# Review of a minibinder series against yeast COP9 signalosome subunit 9

The starting design was an 80-residue, three-helix minibinder that sat along the C-terminal helix of COP9 signalosome complex subunit 9 from Saccharomyces. Every structure and outcome here was computed, and none was measured.

Target sequence: MVMREETIKSLEDPYKYHYKEEWLNTKDPDEQQLFEIFAFGNIKDLPENIILTSLMRSKLEKLTLVTLSEIYNELSYELIKEECQIEDDGIIESHLIQLQNIFKAEMDSVSKSMKFSRRFDCRDVYCHEKELTIIKNPRVTKEYLVQNLRSWETKLKQNILE

Starting design: HLSPEEKRKARKIIVRNLRIIARMMREVIELLEESIRTGDTKKDDEIAKLIKFLLNIAKYLTELLVEVEGDEELYRKFFN

The two are predicted to dock like this:
Amino acid sequence: MVMREETIKSLEDPYKYHYKEEWLNTKDPDEQQLFEIFAFGNIKDLPENIILTSLMRSKLEKLTLVTLSEIYNELSYELIKEECQIEDDGIIESHLIQLQNIFKAEMDSVSKSMKFSRRFDCRDVYCHEKELTIIKNPRVTKEYLVQNLRSWETKLKQNILE
Amino acid sequence: HLSPEEKRKARKIIVRNLRIIARMMREVIELLEESIRTGDTKKDDEIAKLIKFLLNIAKYLTELLVEVEGDEELYRKFFN
């Protein structure tokens, strides 16, 4: 199926990291699948039958890294390479430069790890507005956030506040 | 590089802010639970952004407290 040029430009846009509105508003089922993946999904959610341009794939790698920043405080280069399906440490470093407006991270080339220190933006949150058709296990959902928030409130009360 | 007095003052400020954050967490949890109960999802995007903001501030302040206290056991309780 031939994808519209506007959709390709949107999915390749280096400054765009939110796709939920397009996911909600598009009437084309094939475009809807792509916007679902780029809103809530990661590299590993990409089905084998969907072929991305190199710029789209690079964007999805960066979107995956943003997801990881929301889940981990610190993680290894090896986990990043596995989740993003990237072979080269240099690509990770290039992505970090392009993500400076999303988060601050510090790389340790000796330990081969990354630590996220500041987070200025995040991914779209799946809130059950429509059924997902591609992603089986979305990671940053309304339920995940509630569970995470309850866990943090409890830990704060038990270990710091009382 | 902080003196014992500066560490004590920093601890007080950090804990005060964490208490405010925890209270806000409770309020936001109640808002989202009401959204789940009623099925009204119109404000969920705003609530989700607020949850992420609160989590990010809590992580930052908790990590700063760990640094001030030198308490690695506390770090492990919050940061798997």
């Amino acid at each position: 199926m031939v994808m519209r040029e506007e959709t390709i430009k949107s999915l390749e846009d280096p400054y765009k990291y939110h796709y939920k509105e397009e996911w909600l508003n598009t009437k084309d089922p094939d475009e809807q699948q792509l916007f679902e993946i780029f809103a809530f999904g990661n590299i590993k959610d990409l089905p084998e039958n969907i072929i991305l341009t190199s710029l789209m794939r690079s964007k999805l790698e960066k979107l995956t890294l943003v997801t990881l920043s929301e889940i981990y405080n610190e993680l290894s280069y090896e986990l990043i390479k596995e989740e993003c399906q990237i072979e080269d440490d240099g690509i990770i470093e290039s992505h970090l430069i392009q993500l400076q407006n999303i988060f601050k991270a510090e790389m340790d080339s000796v330990s081969k790890s990354m630590k996220f220190s500041r987070r200025f933006d995040c991914r779209d949150v799946y809130c059950h507005e429509k059924e997902l058709t591609i992603i089986k296990n979305p990671r940053v959902t309304k339920e995940y956030l509630v569970q995470n928030l309850r866990s943090w409130e409890t830990k704060l009360k038990q270990n710091i506040l009382e | 590089h902080l003196s014992p007095e500066e560490k004590r003052k920093a601890r007080k400020i950090i804990v005060r802010n964490l208490r405010i954050i925890a209270r806000m967490m409770r309020e936001v949890i109640e808002l989202l639970e009401e959204s789940i109960r009623t099925g009204d999802t119109k404000k969920d995007d705003e609530i989700a952004k607020l949850i992420k903001f609160l989590l990010n501030i809590a992580k930052y302040l908790t990590e700063l407290l760990v640094e001030v206290e030198g308490d690695e056991e506390l770090y492990r309780k919050f940061f798997n």

Binder helix 1 followed the target from K142 to L161. Helix 2 covered target L145, L149 and W152 and reached the neighbouring strands and loops, while helix 3 met target N73 and the stretch from W152 to I160. Each mutant was made from the template, meaning the best design so far.

## E to K at position 33, F to Y at position 78

This pair was predicted to be neutral and was not kept. Binder K33 lost the salt bridge to target R150. Binder Y78 still lay against target N159 and I160 but left W152, K155 and L156. The contacts did not explain why these losses were tolerated.

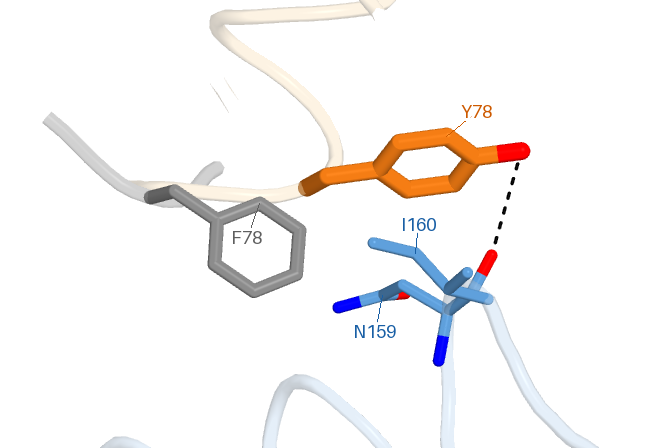
F to Y at position 78 beside target N159 and I160, with the old side chain overlaid in gray, the new one in orange and target residues in blue. Throughout, dashed lines are the polar contacts of just the one model drawn; a bond that most other predictions lack is treated as absent in the text.

## R to E at position 26, L to K at position 55

The mutant was a poorer predicted binder than the template. At binder position 26, a salt bridge with target E153 became a meeting of like charges, a plausible cost. Binder K55 stayed against target L149 and W152 and hydrogen-bonded to N148, so its share was unclear.

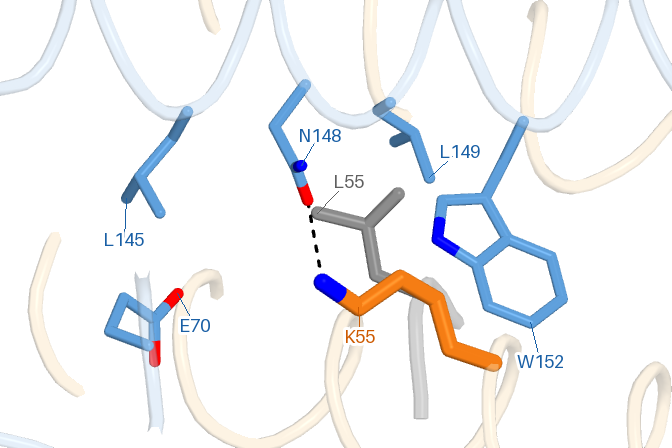
L to K at position 55, with target N148, L149 and W152.

## D to S at position 44, K to L at position 52, L to F at position 74

Together these edits were expected to reduce affinity. Binder S44 and L52 gave up the salt bridges to target K142 and E70, respectively, and leucine could not hydrogen-bond to the target R123 backbone. Added packing between binder F74 and target N159 apparently did not compensate.

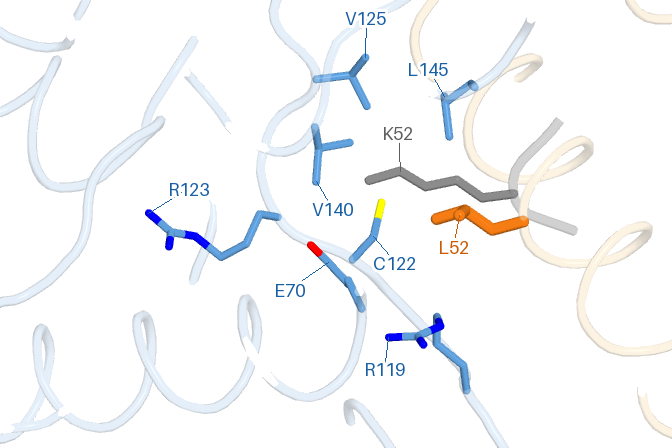
K to L at position 52, among target E70, C122, R123 and L145.

## V to W at position 28, I to Y at position 51, A to K at position 58

This combination was predicted to be strongly deleterious. Binder Y51 gained a hydrogen bond to target N148 and binder K58 stayed on target W152, but binder W28 only grazed target L149. Binder K52 also lost its polar links to target E70 and R123. Three larger side chains may have disturbed how the helices sat.

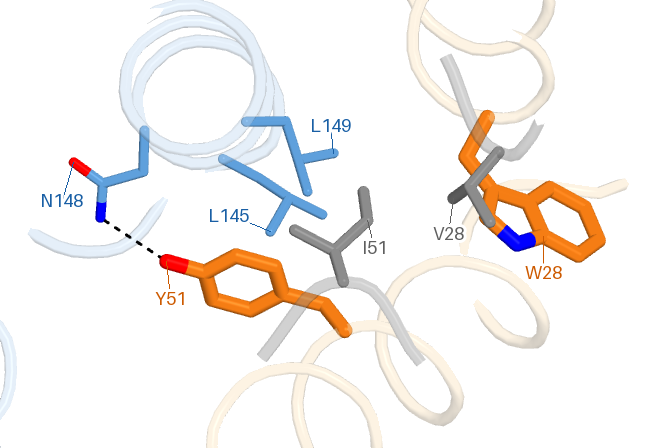
I to Y at position 51 and V to W at position 28, with target L145, N148 and L149.

## M to Y at position 25, I to L at position 29, D to P at position 44

A poorer predicted binder resulted. Binder Y25 lost methionine's contact with target L156, and binder L29 traded target R150 for V146. The salt bridges to target K142 and R150 disappeared, and proline may also have strained binder helix 2.

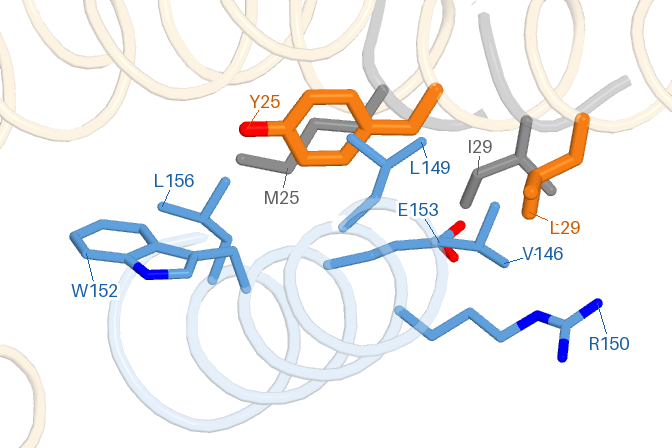
M to Y at position 25 and I to L at position 29, facing target V146, L149, W152 and L156.

## E to T at position 33, K to N at position 77

These edits were expected to leave affinity about the same, and the template stood. Binder T33 replaced the salt bridge to target R150 with a hydrogen bond, while binder N77 kept a hydrogen bond to target N159. Uncharged polar groups seemed sufficient at both sites.

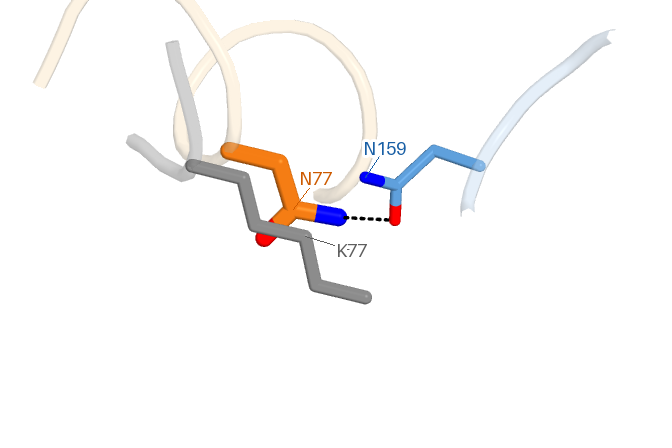
K to N at position 77, beside target N159.

## I to L at position 51, L to F at position 55, K to N at position 77

The set was predicted to be deleterious. Binder positions 51, 55 and 77 lost their contacts with target L145, N148 and N159, respectively. The unedited binder M25 also came away from target L149, W152 and E153, suggesting that reshaping helix 2 unsettled the packing of helix 1.

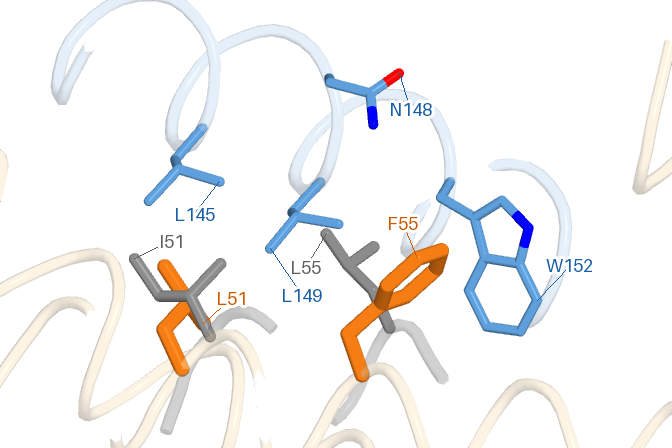
L to F at position 55 and I to L at position 51, with target L145, N148, L149 and W152.

## L to E at position 55, F to M at position 78

This mutant was a comparable predicted binder and was not carried forward. Binder E55 left target L149 but stayed on W152 and hydrogen-bonded to N148. Binder M78 reproduced phenylalanine's contacts, so a flexible hydrophobic chain appeared able to stand in for the ring.

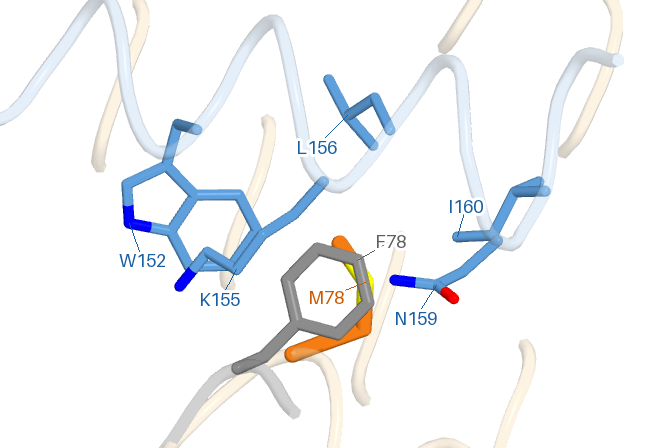
F to M at position 78, among target W152, K155, L156, N159 and I160.

## D to Q at position 45, F to V at position 79

Reduced affinity was expected from this pair. Binder Q45 lacked the charge for the salt bridge to target K20. The smaller binder V79 lost packing against target N73 and W152, making only a backbone hydrogen bond to N73. Either loss could have mattered.

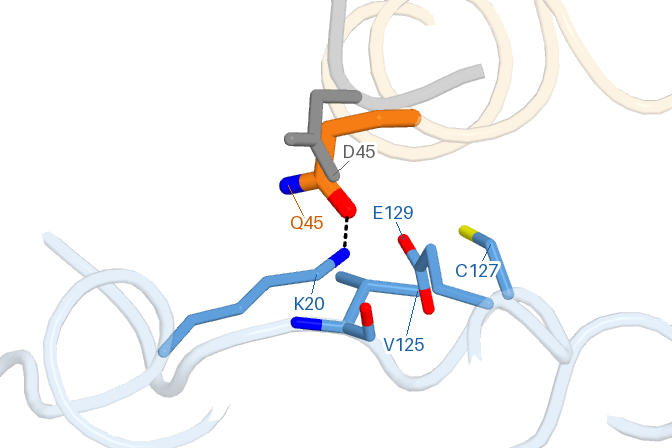
D to Q at position 45, near target K20, V125, C127 and E129.

## T to E at position 41, N to W at position 56, T to F at position 62

The predicted effect was neutral, leaving the template unchanged. Binder E41 gained a salt bridge to target K142 and binder F62 reached target I160, but binder W56 largely withdrew from target R119. The gains and the loss may have cancelled.

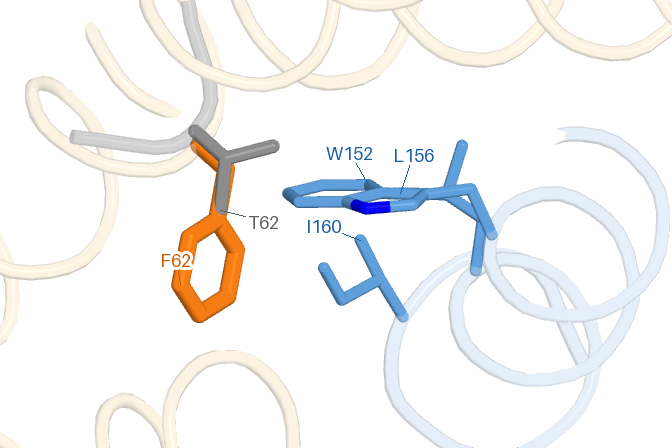
T to F at position 62, with target W152, L156 and I160.

## A to N at position 22, I to Q at position 51

This mutant was a better predicted binder and became the template. Where alanine had scarcely reached the target, binder N22 lay against target E153 and L161 and hydrogen-bonded to the E153 backbone. Binder Q51 kept the packing against target L145 and L149 and added a hydrogen bond to the L145 backbone. Binder S35 and I36 also engaged target K142 and E143. Both amides plausibly helped, though neither was tested alone.

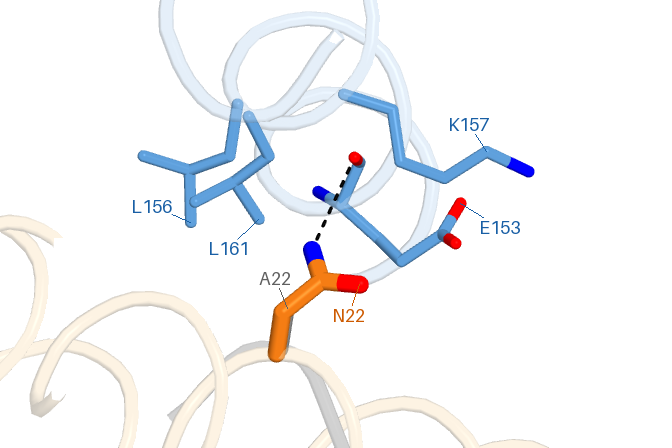
A to N at position 22, with target E153, L156, K157 and L161.

## K to P at position 59, N to M at position 80

Against the new template, these edits were predicted to be deleterious. Binder P59 stayed on target W152 and removed a positive charge near target R119, while binder position 80 had no lasting contact before or after. Proline, which lacks a backbone amide hydrogen, probably distorted helix 2.

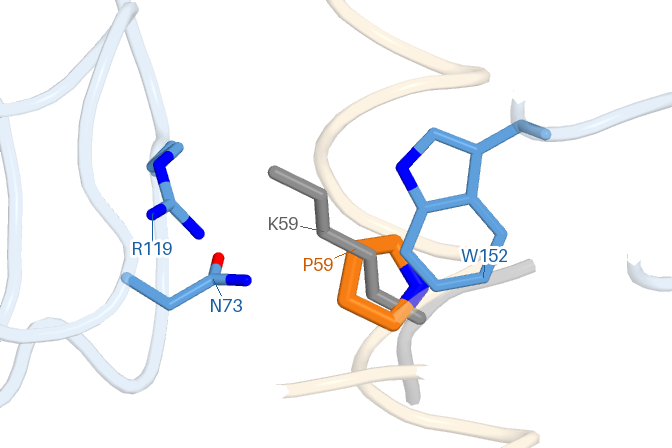
K to P at position 59, near target N73, R119 and W152.

## K to H at position 52, E to L at position 63, F to M at position 78

Little change in affinity was expected, and the edits were set aside. Binder H52 exchanged the salt bridge to target E70 for packing against R119 and D121. Binder L63 gained contact with target S117, perhaps offsetting that loss, and binder M78 again preserved the existing contacts.

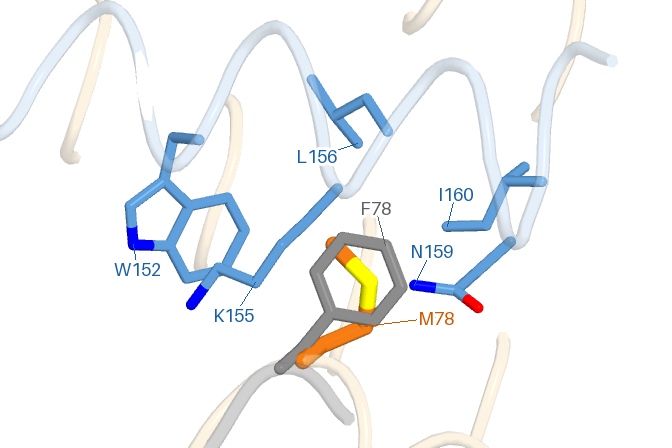
F to M at position 78, beside target W152, L156 and I160.

## Q to W at position 51, L to S at position 74

The pair gave a poorer predicted binder. Binder W51 reached target C122 and N148 but lost the hydrogen bond to the L145 backbone, and binder S74 gave up an already faint contact. Binder M25 and F78 lost links to target E153 and K155, hinting that the bulky indole shifted the fit.

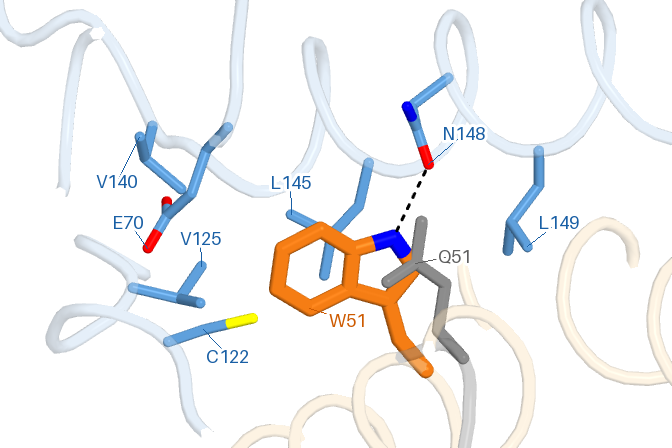
Q to W at position 51, among target C122, L145, N148 and L149.

## R to Y at position 26, D to Y at position 44

These edits were expected to reduce affinity sharply. Binder Y26 only brushed target E153. Binder Y44 lay against target V125, C127 and K142 and hydrogen-bonded to the K142 backbone. Neither tyrosine could retain the earlier salt bridge, which suggested that charge pairing mattered more than added surface.

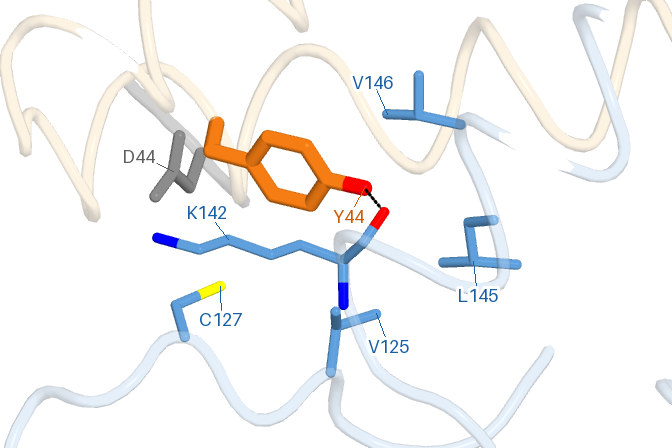
D to Y at position 44, with target V125, C127 and K142.

## Q to A at position 51, T to V at position 62, E to L at position 63

The combination was predicted to be beneficial, and all three edits joined N22 in the template. Binder A51 made little contact with target L145 and L149, yet binder A48 and K52 regained target V125, and K52 recovered its hydrogen bond to the target R123 backbone. A small residue may have let helix 2 settle against that loop. Binder V62 offered target W152 a fully nonpolar neighbour and binder L63 met target S117, so no single edit could take the credit.

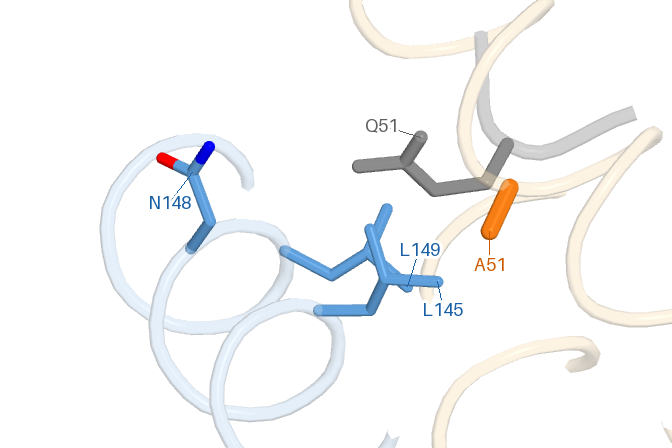
Q to A at position 51, facing target L145, N148 and L149.

## L to W at position 18, S to D at position 35, F to M at position 78

This mutant was a poorer predicted binder than the updated template. Binder W18 and M78 kept their predecessors' contacts, whereas binder D35 lost the hydrogen bond to target K142. Since M78 had appeared in neutral mutants, that lost bond or the bulk of W18 was the likelier cause.

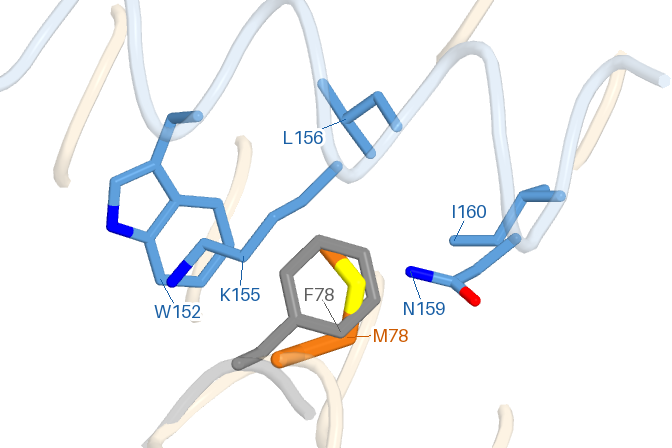
F to M at position 78, with target W152, K155, N159 and I160.

## The final design and what the target wants

The best design carried A to N at position 22, I to A at position 51, T to V at position 62 and E to L at position 63. It was a far better predicted binder than the start, with a confidently modelled interface.

Final design: HLSPEEKRKARKIIVRNLRIINRMMREVIELLEESIRTGDTKKDDEIAKLAKFLLNIAKYLVLLLVEVEGDEELYRKFFN

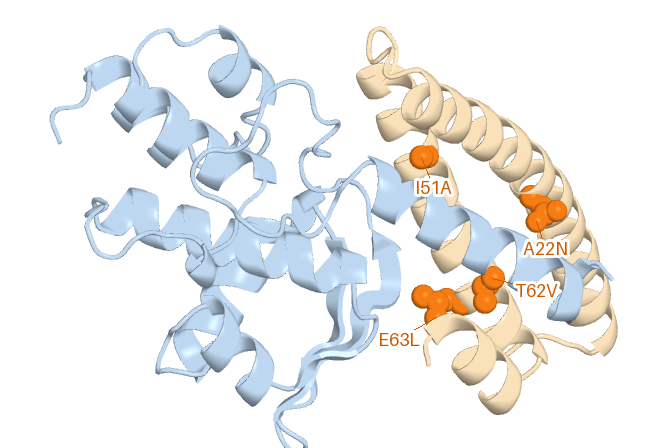
The final complex, with the target in pale blue, the binder in pale orange and the side chains that differ from the start as orange spheres.

The predictions favored hydrophobic cover over target L149, W152, L156 and I160, supplied by binder L18, M25, I29, L55, V62, F78 and F79. Around it they favored complementary charges: binder R26, D44, D45 and K52 opposite target E153, K142, K20 and E70, respectively. The best combination added an amide at binder position 22, a small residue at 51 and aliphatic side chains at 62 and 63.

Binder positions 33, 77 and 78 tolerated some change, and E55 and H52 each appeared in a neutral mutant. Because edits always came in groups, these preferences remained inferences. The predictions consistently disfavored mutants that replaced binder R26 or D44, put a large aromatic at position 51, or introduced proline into helix 2.